# A nanobody against a Polymorphobacter antibiotic biosynthesis monooxygenase

The starting design was a 119-residue nanobody that sat against helices and strands of the target, an antibiotic biosynthesis monooxygenase from Polymorphobacter. Nothing was tested at the bench: all structures and changes in binding came from computation. Numbering runs sequentially along each chain, not by an antibody scheme.

Target: MIIIIARAEVDPEALEIVEAAMAKMMRATWEEPGCISYSMAVEDRERGIISVVERWEDEAAIKRHFAMPHMAIFNAAVAGHGRSMDAKMYDAANERALPA

Starting nanobody: QVKLQESGGGLVQPGESLTLSCAVSVRDFWLEPLGWYRQAPGKQREMVASINTVDSTKYLDSVKGRFTVSRDNTKNTVKLQMNSLKPEDTAIYYCNAELRYPFSEKDYWGQGTQVTVSS

Predicted complex (target, then binder):
Amino acid sequence: MIIIIARAEVDPEALEIVEAAMAKMMRATWEEPGCISYSMAVEDRERGIISVVERWEDEAAIKRHFAMPHMAIFNAAVAGHGRSMDAKMYDAANERALPA
Amino acid sequence: QVKLQESGGGLVQPGESLTLSCAVSVRDFWLEPLGWYRQAPGKQREMVASINTVDSTKYLDSVKGRFTVSRDNTKNTVKLQMNSLKPEDTAIYYCNAELRYPFSEKDYWGQGTQVTVSS
Repeated sequence: MIIIIARAEVDPEALEIVEAAMAKMMRATWEEPGCISYSMAVEDRERGIISVVERWEDEAAIKRHFAMPHMAIFNAAVAGHGRSMDAKMYDAANERALPA
Repeated sequence: QVKLQESGGGLVQPGESLTLSCAVSVRDFWLEPLGWYRQAPGKQREMVASINTVDSTKYLDSVKGRFTVSRDNTKNTVKLQMNSLKPEDTAIYYCNAELRYPFSEKDYWGQGTQVTVSS
């Protein structure tokens, strides 16, 4: 399993456009083979902070994700509104549930 | 930092073949769409061939059937096989890589390699 944790700063004035694009992107991404979970959410509206957490079965799933038409559509919709991005990718194993 | 270095250019006769190679210096090379562009003197740079993260390819119509792009992720290289070269293929050829993670765009270009097909 691969986990991606990312944090983006976008123009706060563009959040309405960015949020609409994020919703479409998430809905399309949830249907991809090998997508375990995919979440983009506004963490801080005043500063334009977006929190991103992704879980993928393997690298092949991520390669397909980068080639999907909805990726290109999303990137076009938010082009020019990003100020910074930090993203890290982790190999993850031995998943355990938290106690109930 | 991604660095791209083209090689394999030269002077050839019409109908001959060349193989261009692009060495890519990055760990996650397979995440980037890769392409070949060319620019002839006095003309705009144009896309010649591209290969995406799942090895799907696109070609400029005038080179389709003559040029083949391929990628070797184990050697971090992208190649352009150019067959049946014509004088109109004369240009500087550039390797390009795009990294387009959401909210982040990075374009990387090589220095270029000259291909000259004599008339």

In CDR3, F103 nestled among the target's hydrophobic A8, V10, V18, M22, I50, F74, V78 and M85. Y101 lay against target I4, A6, F66, M85 and A87 and hydrogen-bonded to target E54. P102 met target M71 and F74, and S104 met target M85. In CDR2, T53 hydrogen-bonded to the backbone of target K63, while V54 rested on target K63, R64 and A67.

Each round made substitutions in the parent, the best design so far.

## Round 1: D28G + Y101F

D28G + Y101F was predicted to bind more weakly. Position 28 in CDR1 had no stable contact before or after. Lacking tyrosine's hydroxyl, F101 lost the hydrogen bond to target E54 and only grazed target M85, while F103 lost target M22 and M85. The starting design remained the parent.

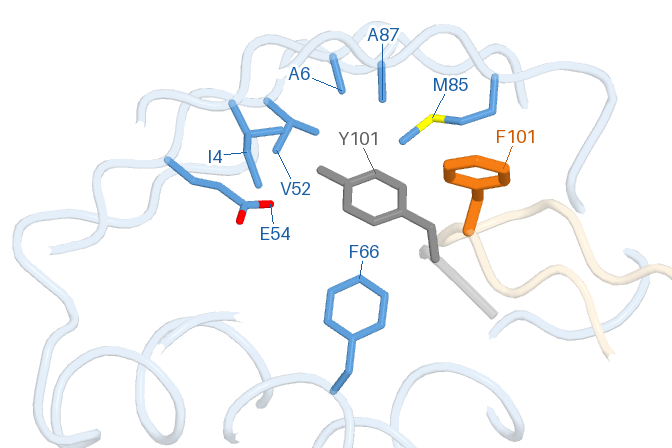
Y101F near target E54, F66 and M85, with the old side chain gray, the new one orange and target residues blue. Throughout, dashed lines are the polar contacts of just the one model drawn; only those that persist from model to model count as bonds in the text.

## Round 2: N52L + F103V

With N52L + F103V, computed binding fell sharply, and no reliable pose emerged. N52 in CDR2 had only brushed target A67, whereas F103 had occupied a hydrophobic pocket. Valine was probably too small to fill it, though N52L may also have contributed.

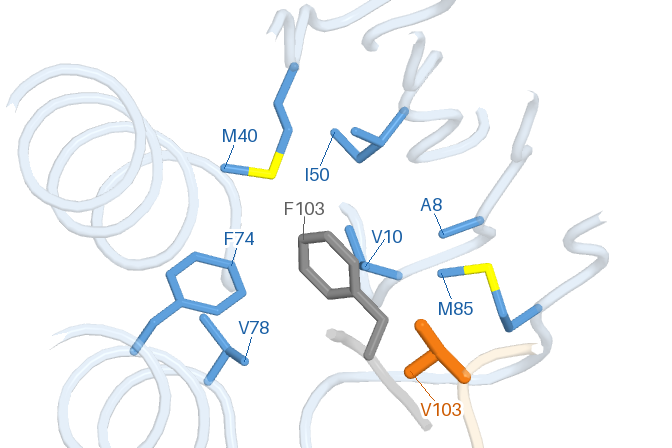
F103V laid onto the parent's pose, among target A8, V10, I50, F74 and V78.

## Round 3: D28S + Y101L

D28S + Y101L was a far poorer predicted binder. Position 28 again stayed off the target. L101 gave up tyrosine's packing and hydrogen bond for a glancing touch on target N75, and P102 lost target M71. In this parent, nothing appeared to offset those losses.

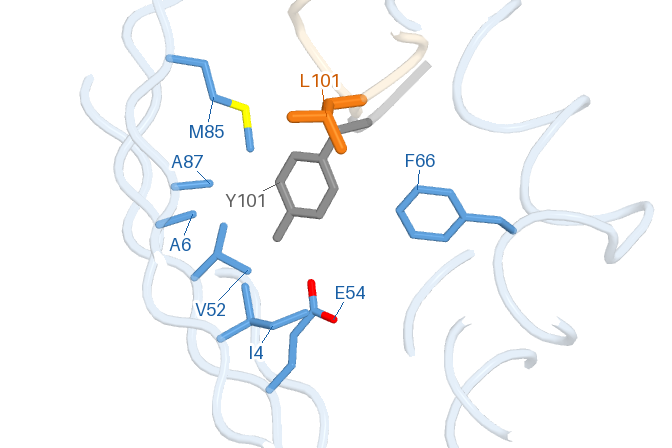
Y101L near target I4, A6, E54 and F66.

## Round 4: N52A + V54L

N52A + V54L was predicted to bind much worse, and could not be placed with confidence. Leucine branches farther from the backbone than valine and may have fitted poorly against target K63, R64 and A67. Alternatively, N52 may have supported the shape of CDR2.

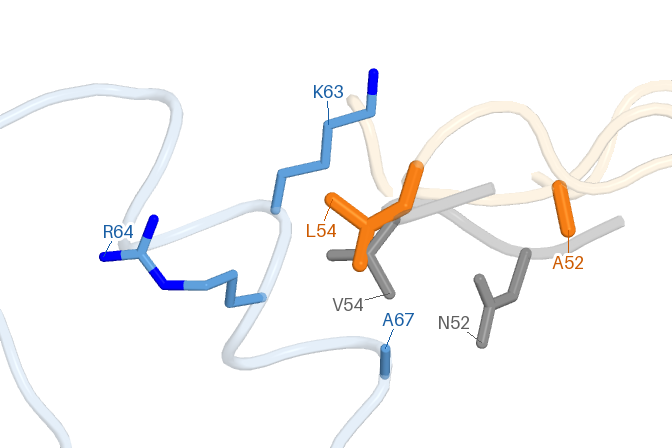
V54L and N52A beside target K63, R64 and A67.

## Round 5: T53Q + P102T

Computed binding dropped steeply with T53Q + P102T, leaving the pose uncertain. Glutamine's longer reach may not have suited threonine's hydrogen bond to the backbone of target K63. Losing proline could also have loosened the CDR3 turn against target M71 and F74.

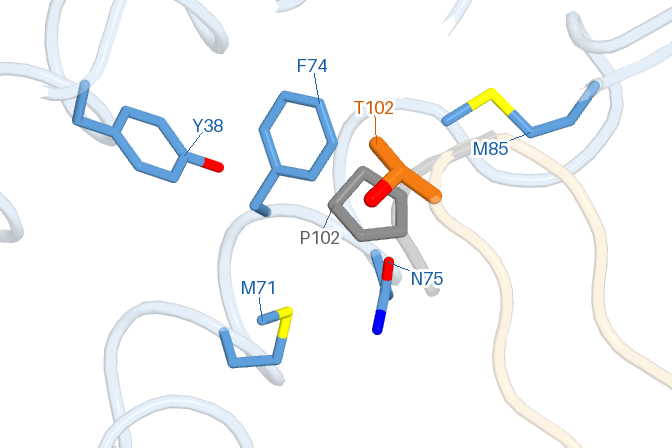
P102T near target M71, F74 and N75.

## Round 6: W30F + V54I

W30F + V54I left predicted binding about the same. In CDR1, W30 had skimmed target M89, whereas F30 settled against target F66 and M89. I54 kept valine's partners, and binder R27 gained a salt bridge to target E59. These added contacts brought no clear benefit, and the parent stayed.

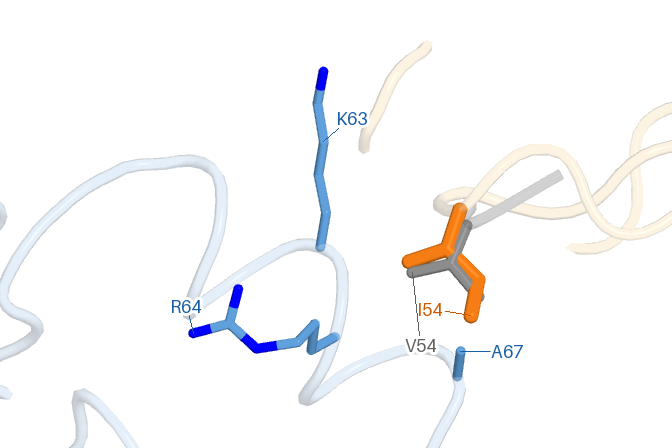
V54I against target K63, R64 and A67.

## Round 7: R100A + D107N

R100A + D107N was predicted to bind more tightly and became the parent. In CDR3, R100 had only grazed target F66, M71 and N75, but A100 hydrogen-bonded to target N75 through its backbone. Removing a long, charged side chain may have let the loop settle. Position 107 had no lasting contact either way, but its contribution could not be separated.

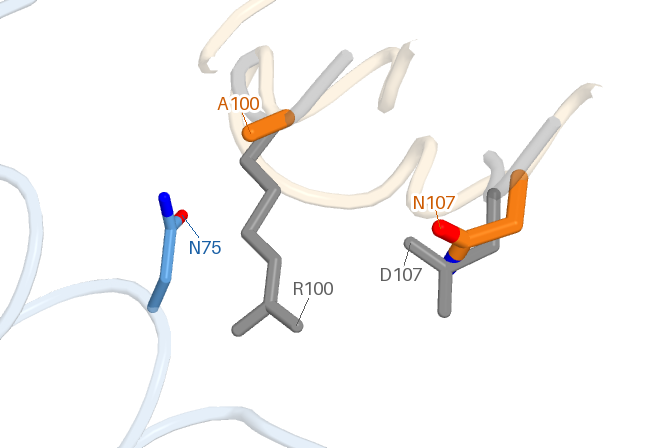
R100A and D107N, shown with target N75.

## Round 8: W30I + Y101L

W30I + Y101L was predicted to bind far more weakly. In the new parent, W30 lay against target F66, A87 and M89, but the smaller I30 held none of them. Neighboring F29 lost target I62 and K63, and L101 merely brushed target N75. Shrinking both aromatic residues probably removed too much packing.

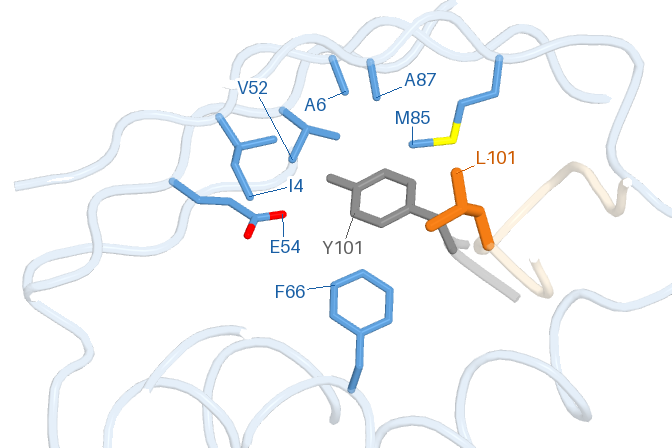
Y101L near target E54, F66, M85 and A87.

## Round 9: W30F + A100K

Computed binding went down with W30F + A100K. K100 kept the hydrogen bond to target N75, as a backbone interaction allows. F30 retained target M89 but traded target F66 and A87 for E59 and K63. Binder L31 gained target F66, while F29 lost target I62, K63 and M89. Either the CDR1 rearrangement or the return of a long, positive side chain at 100 could have been responsible.

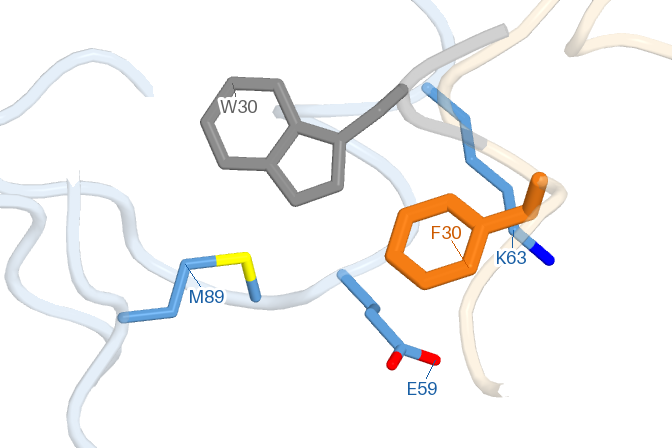
W30F near target E59, K63 and M89, with the old binder laid onto the new pose.

## Round 10: Y101L + S104M

Y101L + S104M made a poorer predicted binder. Tyrosine's contacts again gave way to a light touch on target N75. At position 104, methionine met target S84 where serine had met target M85, so the larger side chain shifted the contact without evidently compensating.

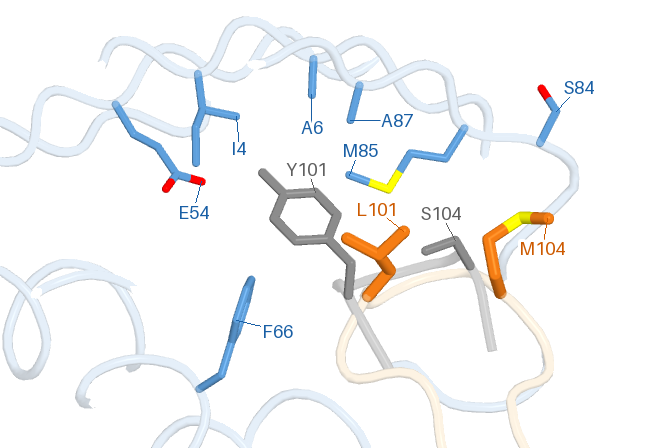
Y101L and S104M near target E54, F66, S84 and M85.

## Round 11: Y101S + S104K

For Y101S + S104K, predicted binding was much worse, with no dependable pose. Serine offered little of tyrosine's nonpolar surface, and lysine brought a charge to the position that had touched hydrophobic target M85. Both were plausible liabilities.

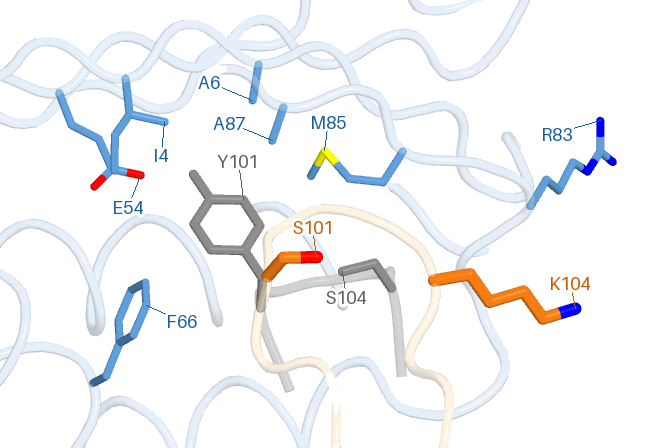
Y101S and S104K laid onto the parent's pose, near target E54, F66, R83 and M85.

## Round 12: P33T + V54I

Computed binding went up with P33T + V54I, and both substitutions were carried forward. I54 kept target K63, R64 and A67, and position 33 stayed clear of the target. Elsewhere in CDR1, W30 gained target E59, I62 and K63, while F29 lost target I62, K63 and M89. Replacing proline may have freed the loop to reseat its tryptophan. V54I had also appeared in the neutral sixth round, but neither substitution was tried alone.

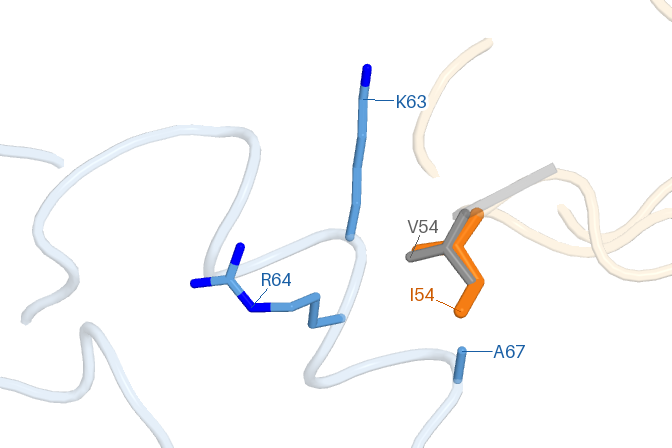
V54I beside target K63, R64 and A67.

## Round 13: L31V + I54E

L31V + I54E was predicted to bind far worse, and its placement was unresolved. L31 had reached target F66 and M89, which the shorter valine might miss. Glutamate could seem a match for target K63 and R64, but valine and isoleucine had probably been using the nonpolar stems of those side chains, along with target A67.

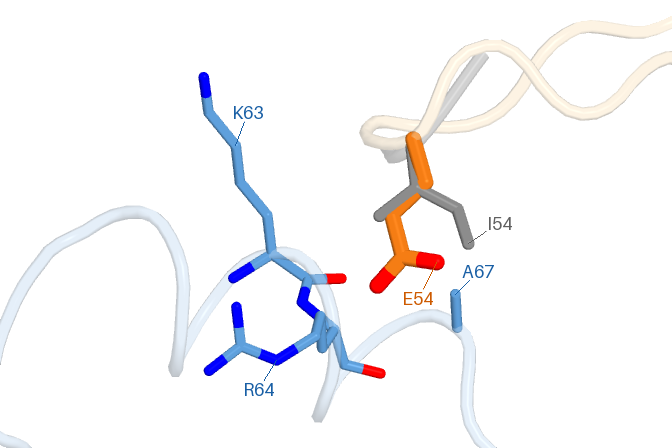
I54E laid onto the parent's pose, near target K63, R64 and A67.

## Round 14: N52F + L99Y

N52F + L99Y sent computed binding sharply down and yielded no trustworthy pose. L99 in CDR3 had rested on target F66, and N52 had barely reached target A67. An aromatic ring may have been too bulky at either position.

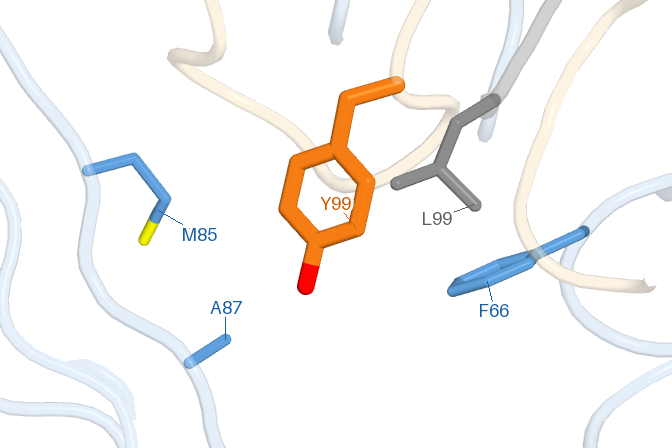
L99Y near target F66, M85 and A87.

## Round 15: N52Y + L99F

N52Y + L99F was a much poorer predicted binder, also without a credible pose. Swapping the rings did not help, suggesting that hydroxyl placement was not the problem. Every replacement of N52 so far, small or large, had accompanied a lost pose, hinting at a structural role despite its marginal contact with target A67.

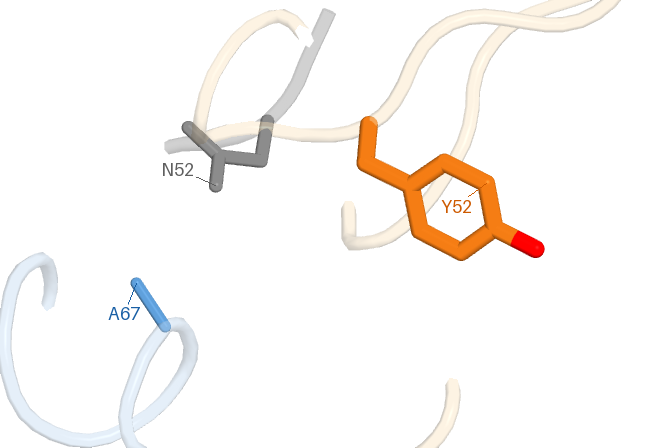
N52Y beside target A67.

## Round 16: E32Y + Y101L

E32Y + Y101L was predicted to bind better and became the parent. L101 lost tyrosine's packing and its hydrogen bond to target E54, only grazing target F66 and N75. Position 32 in CDR1 made no persistent contact before or after. Binder S104 gained target M85 and E105 gained target N75, while L31 lost target M89 and F103 lost target M85.

These contacts did not readily explain the gain. Y101L had appeared in three poorer predicted binders, so its effect may have depended on E32Y or on the inherited substitutions.

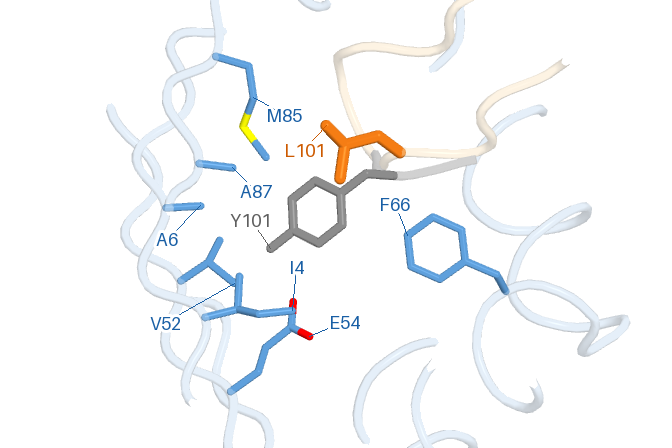
Y101L near target A6, E54, F66 and M85.

## Round 17: W30Y + T53Y

With W30Y + T53Y, computed binding fell a long way and the pose became uncertain. Tyrosine may have covered target E59, I62, K63 and M89 less well than tryptophan. At position 53, its ring could have crowded the spot where threonine bonded to the backbone of target K63.

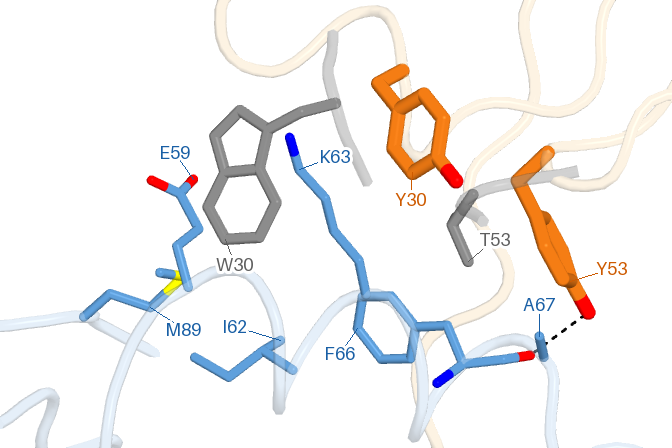
T53Y and W30Y near target E59, I62, K63 and M89.

## The final design

The best design came from round 16 and carried E32Y + P33T + V54I + R100A + Y101L + D107N. It was predicted to bind far more tightly than the start, with a confidently modelled interface.

Final nanobody: QVKLQESGGGLVQPGESLTLSCAVSVRDFWLYTLGWYRQAPGKQREMVASINTIDSTKYLDSVKGRFTVSRDNTKNTVKLQMNSLKPEDTAIYYCNAELALPFSEKNYWGQGTQVTVSS

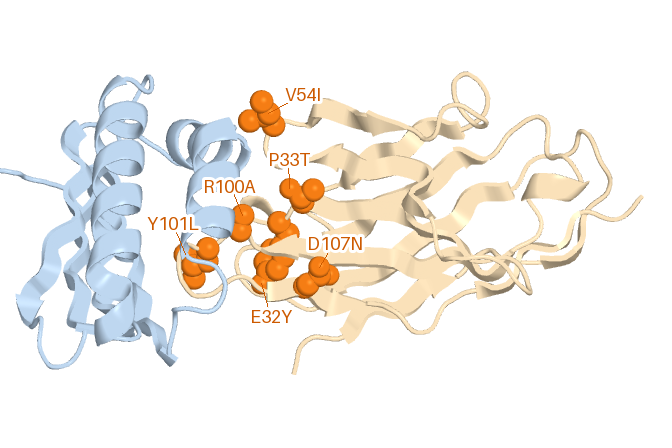
The final complex, with the target pale blue, the binder pale orange and side chains that differ from the start as orange spheres.

## What this target wants from a binder

The predictions favored a largely hydrophobic interface, though paired substitutions left individual effects uncertain. In CDR3, they favored a large aromatic at 103 for the pocket of target A8, V10, V18, I50, F74 and V78, with proline at 102 against target M71 and F74. Around these, L99 met target F66, a small A100 bonded to target N75 through its backbone, S104 met target M85 and E105 met target N75. Tyrosine at 101 made extensive contacts but was replaceable by leucine in the final context.

In CDR1, the favored residues were tryptophan at 30, across target E59, I62, K63 and M89, and leucine at 31, on target F66. CDR2 fared best with N52 retained, threonine at 53 for the backbone of target K63, and a beta-branched hydrophobic residue at 54. The predictions argued against shrinking 103, adding bulk at 53 or 99, and placing charge at 54 or 104.